Designing a minibinder for a DUF2155 domain protein

The surface that this binder covers combines a greasy helix, a few strand residues and loops that mix nonpolar and charged side chains. It belongs to a DUF2155 domain-containing protein from Rhodobacterales. The binder has 65 residues and meets it with two helices and the loop between them.

Target sequence: MIRAVALALVIGGISTTASAQQVSSATGALMRGLDKVSGEIVDMEIATGGSTVFGDLRVSLTECRYPADNPAGEGFAFVQVQKISASAGQAPLFGGWMMASAPALNALDHPRYDVWVLRCKTPAAE

Starting binder: SEEAEIIKRQMEKVKERFIKFLQSLNSELFKGLSEEKKAKLIDIQAKQYLASMSFLEELLKEVEQ

This is the structural model for those sequences.
Amino acid sequence: MIRAVALALVIGGISTTASAQQVSSATGALMRGLDKVSGEIVDMEIATGGSTVFGDLRVSLTECRYPADNPAGEGFAFVQVQKISASAGQAPLFGGWMMASAPALNALDHPRYDVWVLRCKTPAAE
Amino acid sequence: SEEAEIIKRQMEKVKERFIKFLQSLNSELFKGLSEEKKAKLIDIQAKQYLASMSFLEELLKEVEQ
């Protein structure tokens, strides 16, 4: 279990890597977007440090961390969501950590679109 | 405890998000959306709510014991 890391996220931030649980950084994340008005669902593979467009939003991934002993079962993604038309320096619509196992915990609050992390990209054997 | 109160507050936020979504289904934004599409949206949102609430309930149980 990664209870200490999860508790730190719930209480107010990732303050430490002092947990006994090992966490690795991934090269990207698989994310999902939902347009609630049209019913469209889109899976988005985003490289760490990269972004993609979904509807009129730009979804950016700064980091995806996963527990070394359960890389497919849990993921923590640091995500920013902006309007695609946003000016430089304009505050994003969302900025923070998303948790794959608890997608409603720290969610984008948007009347039309929903975006969440499914998992971190982990090294494959091939 | 302080941790328990924070967790309970997060549970209320998750619950409020789901209730707001259900209420929004009667809004003008979703006018004309088919019953099939509404059912799919509800299923997706309900699964997110249940997973997130289950996580918070387990965390609360550990903090209170």
């Amino acid at each position: 279990m990664i209870r200490a890391v999860a508790l730190a996220l719930v209480i107010g931030g990732i303050s430490t890597t002092a947990s006994a649980q090992q966490v690795s950084s991934a090269t990207g994340a698989l994310m999902r977007g939902l347009d609630k008005v049209s019913g469209e669902i889109v899976d988005m593979e985003i490289a760490t440090g990269g972004s993609t467009v979904f509807g009129d939003l730009r979804v950016s991934l700064t980091e995806c961390r996963y527990p070394a002993d359960n890389p497919a079962g849990e993921g923590f993604a640091f995500v920013q969501v902006q309007k695609i038309s946003a000016s430089a320096g304009q505050a994003p619509l969302f900025g923070g950590w998303m948790m794959a196992s608890a997608p409603a915990l720290n969610a984008l609050d948007h009347p039309r679109y929903d975006v969440w992390v499914l998992r971190c990209k982990t090294p494959a054997a091939e | 405890s302080e941790e328990a109160e924070i967790i309970k507050r997060q549970m209320e936020k998750v619950k409020e998000r789901f209730i707001k979504f259900l209420q929004s289904l009667n809004s003008e934004l979703f006018k004309g959306l088919s019953e099939e599409k509404k059912a799919k949206l509800i299923d997706i949102q309900a699964k997110q709510y249940l997973a997130s609430m289950s996580f918070l309930e387990e965390l609360l149980k550990e903090v209170e014991q």

All structures here are computed, so every effect on binding is a prediction rather than a measurement. Each mutant carries one or more swaps in the binder and is compared with the incumbent, the best design so far.

1. Q: What does L33T do in the binder's loop? A: The modelled interface deteriorates sharply. L33 only grazes target K36 and V37, yet with the smaller, more polar threonine the binder has no reliable placement. So light a contact does not explain so large a loss. The starting design remains the incumbent.

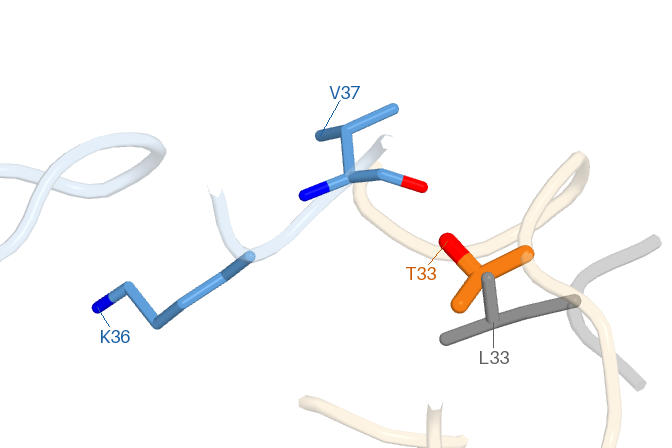
L33T overlaid on the earlier pose near target K36 and V37, with the old side chain gray, the new one orange and target residues blue. Dashes in these pictures mark polar contacts in a single prediction; only those that persist from model to model count as bonds in the text.

2. Q: How does E62I fare, near the end of helix 2? A: The modelled interface deteriorates, and the swap is dropped. E62 lies against target R3 and forms a salt bridge with it. Isoleucine cannot pair with a charge, which may matter in this design, though the mutant's position is too uncertain to tell.

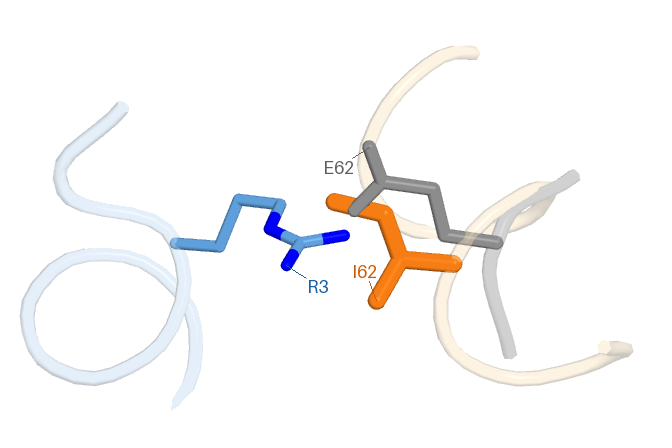
E62I overlaid on the earlier pose, with target R3.

3. Q: What follows from E3H/L33M, in helix 1 and the loop? A: This pair makes the modelled interface deteriorate, so neither swap stays. Binder E3 brushes target I11, and L33 brushes target K36 and V37. The mutant removes a negative charge and trades a branched side chain for a flexible one. It docks unreliably, and the blame cannot be divided.

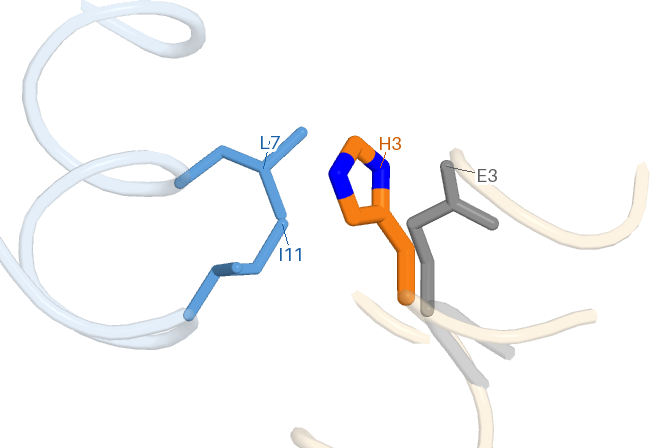
E3H overlaid on the earlier pose, with target L7 and I11.

4. Q: What is the effect of V14L in helix 1? A: A large deterioration of the modelled interface rules it out. V14 rests against target A104, and the leucine mutant finds no dependable pose. Leucine is just as nonpolar but reaches farther, so it may crowd a closely fitted spot.

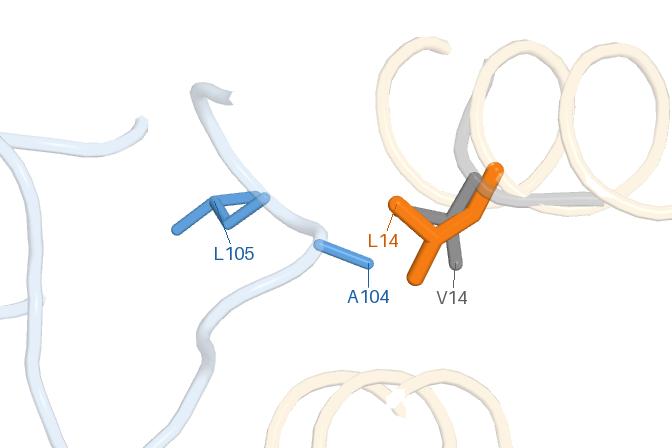
V14L overlaid on the earlier pose, with target A104 and L105.

5. Q: How does the design respond to R17Y, also in helix 1? A: The modelled interface deteriorates, and arginine stays. R17 lies along target A107 and forms a salt bridge with target D114. Tyrosine offers a nonpolar ring and a hydroxyl but no positive charge, a plausible reason why the mutant's placement becomes uncertain.

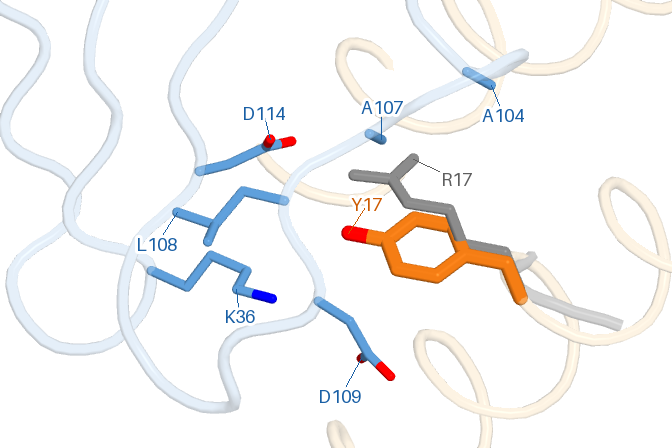
R17Y overlaid on the earlier pose, with target residues including A107, D109 and D114.

6. Q: And R17N, at the same position? A: Here the modelled interface deteriorates steeply, leaving the incumbent in place. Asparagine is polar, but it has neither arginine's charge for target D114 nor its long stem for target A107, and no trustworthy pose emerges. The two swaps together suggest that this position needs both reach and positive charge.

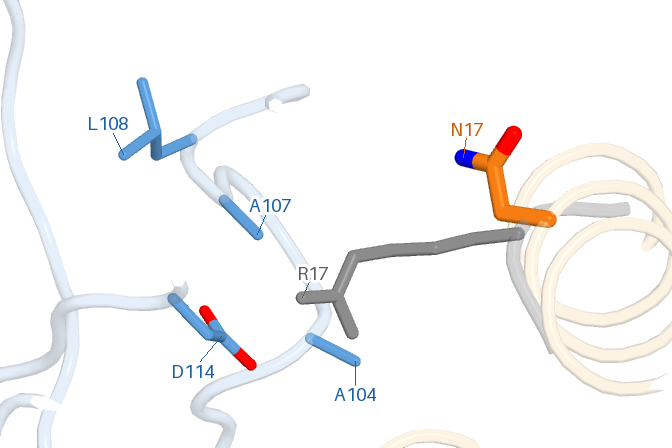
R17N overlaid on the earlier pose, with target A104, A107, L108 and D114.

7. Q: What happens with K20L, a turn farther along helix 1? A: The modelled interface deteriorates heavily, and the mutant is set aside. K20 forms a salt bridge with D109 in a target loop. Leucine would leave that carboxylate without its partner, which may be why the binder no longer settles convincingly.

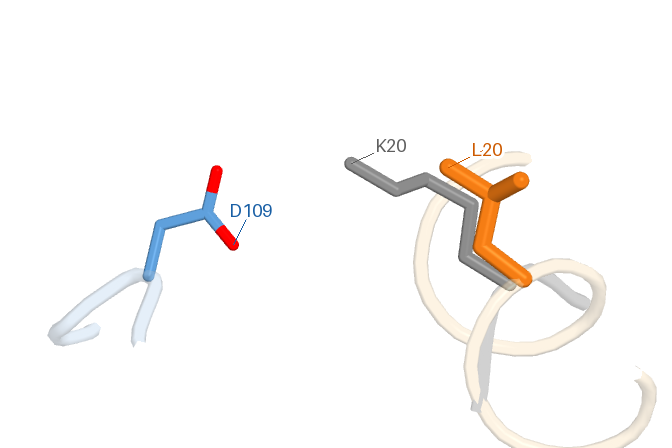
K20L overlaid on the earlier pose, with target D109.

8. Q: What happens with K20R? A: The modelled interface improves greatly, and this mutant becomes the incumbent. Like lysine, arginine forms a salt bridge with target D109. The partner is unchanged, so the gain may lie in geometry: arginine reaches slightly farther, and its flat guanidinium group can meet both oxygens of a carboxylate.

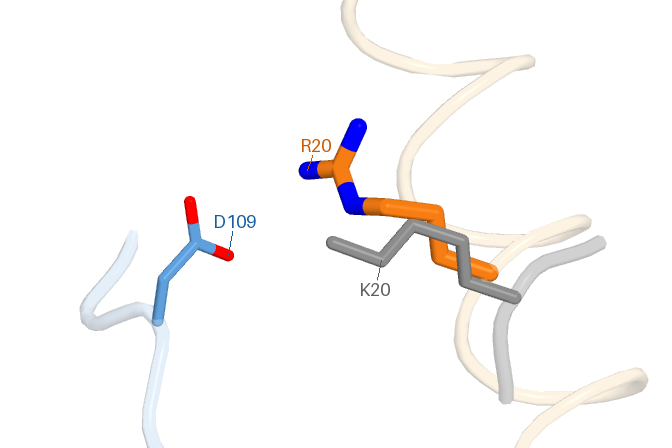
K20R beside target D109.

9. Q: How does I44L fare in helix 2? A: The modelled interface deteriorates markedly, so isoleucine is kept. Both side chains nestle against target L34 and W116, and the mutant even adds a hydrogen bond from binder R17 to the backbone of target L108. These contacts do not explain the loss. Isoleucine's branching may simply fit this patch better.

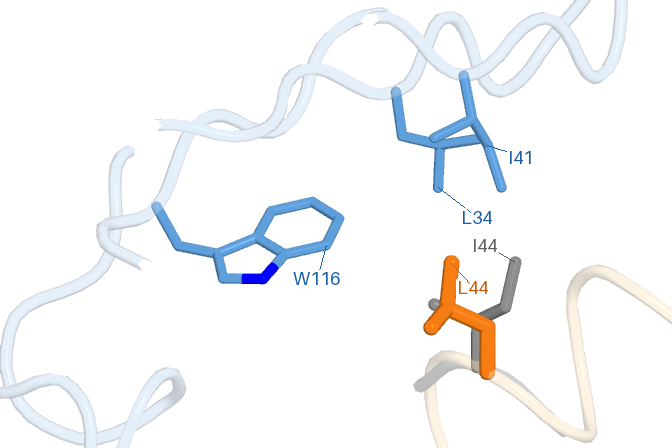
I44L with target L34, I41 and W116.

10. Q: What comes of L29V in the loop? A: The result is a severe deterioration of the modelled interface, and the incumbent stands. L29 sits against target V37, P111 and R112, spanning two target loops. Valine is shorter and may be unable to reach both, although the mutant is placed too uncertainly to confirm this.

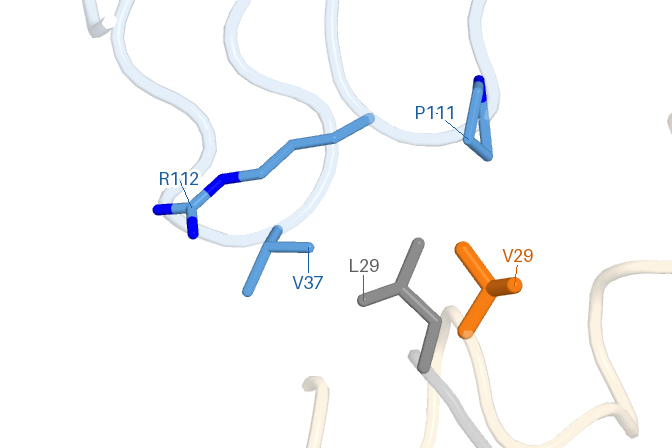
L29V overlaid on the earlier pose, with target V37, P111 and R112.

11. Q: What does L33F do, a little farther along the loop? A: The modelled interface deteriorates badly, and the swap is discarded. L33 still only skims target K36 and V37. A phenyl ring might seem a way to enlarge that contact, but the mutant has no dependable pose. The loop may not accommodate the extra bulk.

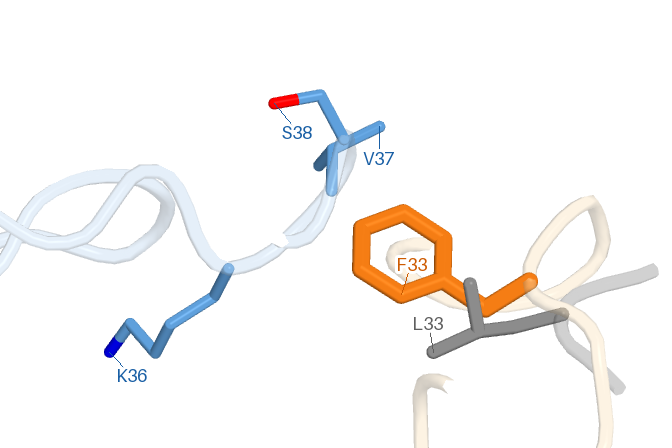
L33F overlaid on the earlier pose, with target K36, V37 and S38.

12. Q: What is the outcome of M11Q/L33T, in helix 1 and the loop? A: The modelled interface improves, and both swaps join K20R in the incumbent. Neither methionine nor glutamine at binder position 11 touches the target consistently. T33 grazes target V37, where leucine grazed both V37 and K36, and binder V14 gains contact with target L105. L33T alone did poorly in the starting design, so its effect may depend on Q11, R20 or both. Neither new swap can claim the credit alone.

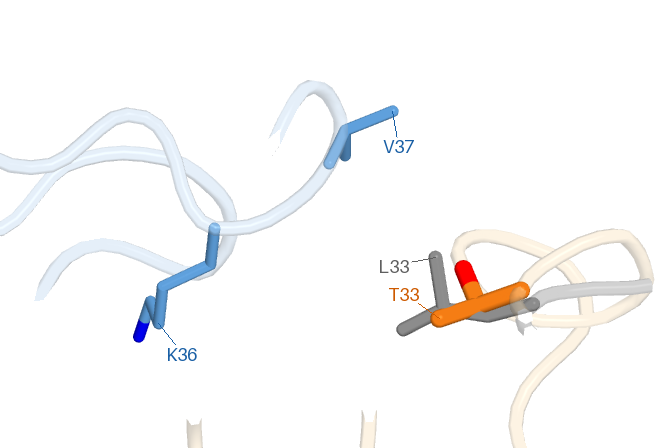
L33T with target K36 and V37.

13. Q: How does the loop take F30L? A: The modelled interface deteriorates sharply, and phenylalanine stays. F30 presses against target K36 and V37, where a broad ring can cover both the lysine's hydrocarbon stem and the valine. The leucine mutant docks unreliably, perhaps because it offers less surface.

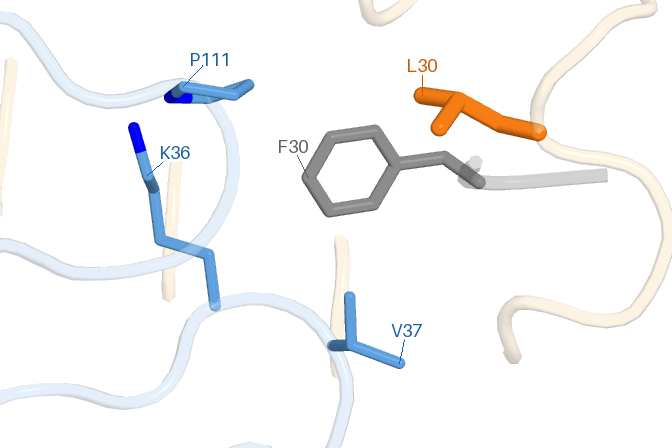
F30L overlaid on the earlier pose, with target K36, V37 and P111.

14. Q: What does L50K bring to helix 2? A: The modelled interface is essentially unchanged, and the swap is not adopted. Neither leucine nor lysine makes a lasting contact with the target here, which probably explains why so different a side chain matters so little.

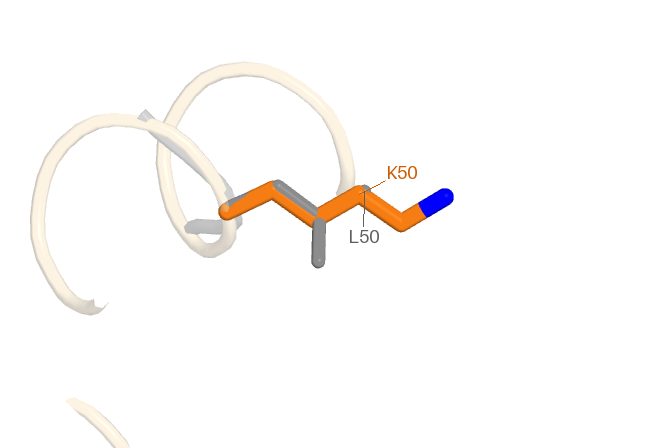
L50K, with no target residue near enough to be drawn.

15. Q: What is the effect of Q45L in helix 2? A: A steep deterioration of the modelled interface leaves the incumbent as it is. Q45 donates a hydrogen bond to target D114. Leucine cannot do so and would set a greasy group beside a charge, which may account for the mutant's uncertain placement.

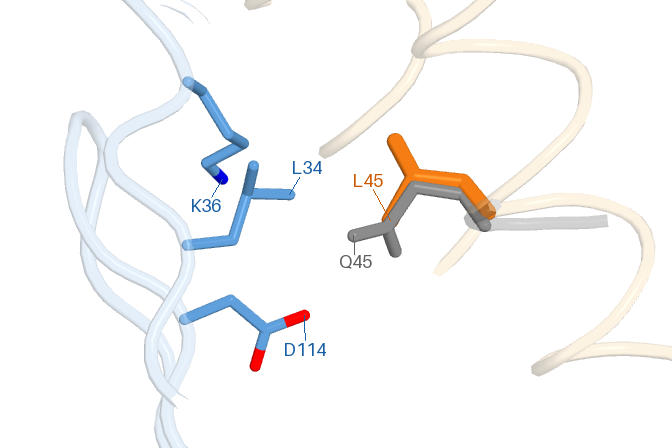
Q45L overlaid on the earlier pose, with target L34, K36 and D114.

16. Q: What is the effect of L41V, a turn earlier in helix 2? A: The modelled interface improves, making this the incumbent. Valine keeps leucine's contacts with target L34 and K36, while the surroundings rearrange. Binder R17, T33 and K40 gain hydrogen bonds to the backbone of target L108, V37 and G39, respectively. Binder K37 loses its bond to the backbone of target S38, and binder Q45 loses its bond to target D114. The smaller side chain may let the binder seat differently. The Q45 bond is evidently dispensable here, so the trouble with Q45L may go beyond losing it.

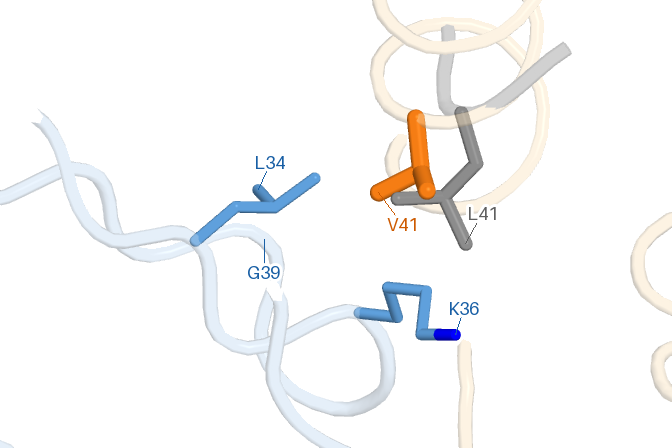
L41V with target L34, K36 and G39.

17. Q: What follows from E62S/V63L, at the end of helix 2? A: The modelled interface holds about level, and neither swap is kept. In this incumbent E62 merely brushes target R3, without its earlier salt bridge, and serine does likewise. At binder position 63, valine and leucine both just skim target L7. Such marginal contacts may leave little to gain or lose.

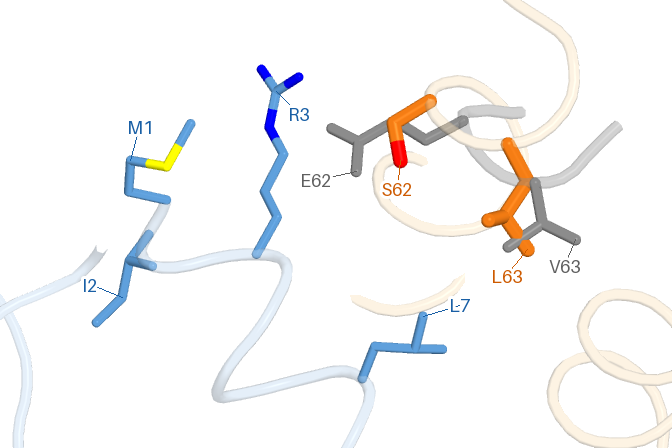
E62S/V63L with target M1, I2, R3 and L7.

18. Q: How does T33W/E62D fare, in the loop and helix 2? A: The modelled interface deteriorates greatly, and both swaps are dropped. T33 forms a hydrogen bond with the backbone of target V37, whereas E62 only grazes target R3. The mutant has no credible pose. Bulky tryptophan is the likelier culprit, given L33F and the mild change to the acid, but the two effects are not separated.

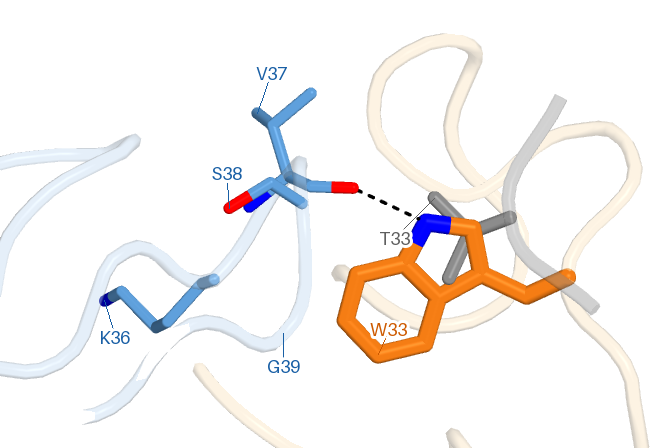
T33W overlaid on the earlier pose, with target K36, V37, S38 and G39.

The best design overall is mutant 16, which carries M11Q/K20R/L33T/L41V. Its modelled interface is confidently placed and greatly improved over the start.

Final binder: SEEAEIIKRQQEKVKERFIRFLQSLNSELFKGTSEEKKAKVIDIQAKQYLASMSFLEELLKEVEQ

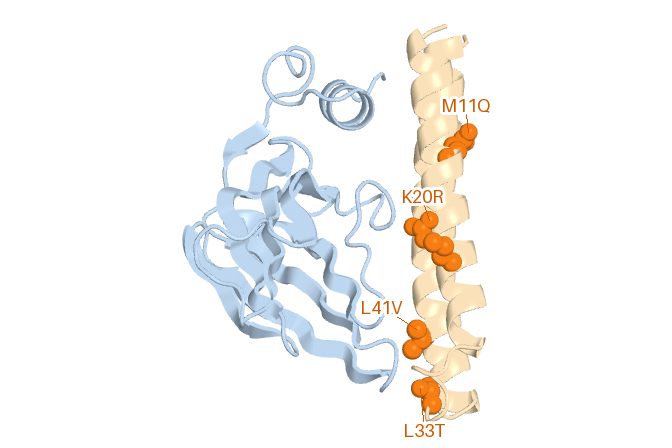
The whole final complex, with the target pale blue, the binder pale orange and side chains that differ from the start as orange spheres.

What does this target want from a binder? The predictions favor long, positively charged side chains facing its acidic residues: binder R17 for target D114, and binder R20 for target D109. Uncharged replacements do worse at both positions, and arginine clearly beats lysine at 20.

They also favor nonpolar side chains of a particular size and shape. Binder V14 suits target A104, L29 spans target V37, P111 and R112, and F30 covers target K36 and V37. On helix 2, V41 fits target L34 and K36, and I44 fits target L34, I41 and W116. Binder I6, F55 and L59 cover the target's greasy helix, and S52 bonds to the backbone of target A104, though none of these four is tested by a swap.

The predictions argue against leucine at binder positions 14, 30, 44 and 45, valine at 29, and probably large rings at 33. Threonine at 33 can bond to the backbone of target V37, but it fares well only in designs that also carry Q11 and R20. Position 50 tolerates a charge, and positions 62 and 63 appear to allow some latitude once their contacts are marginal.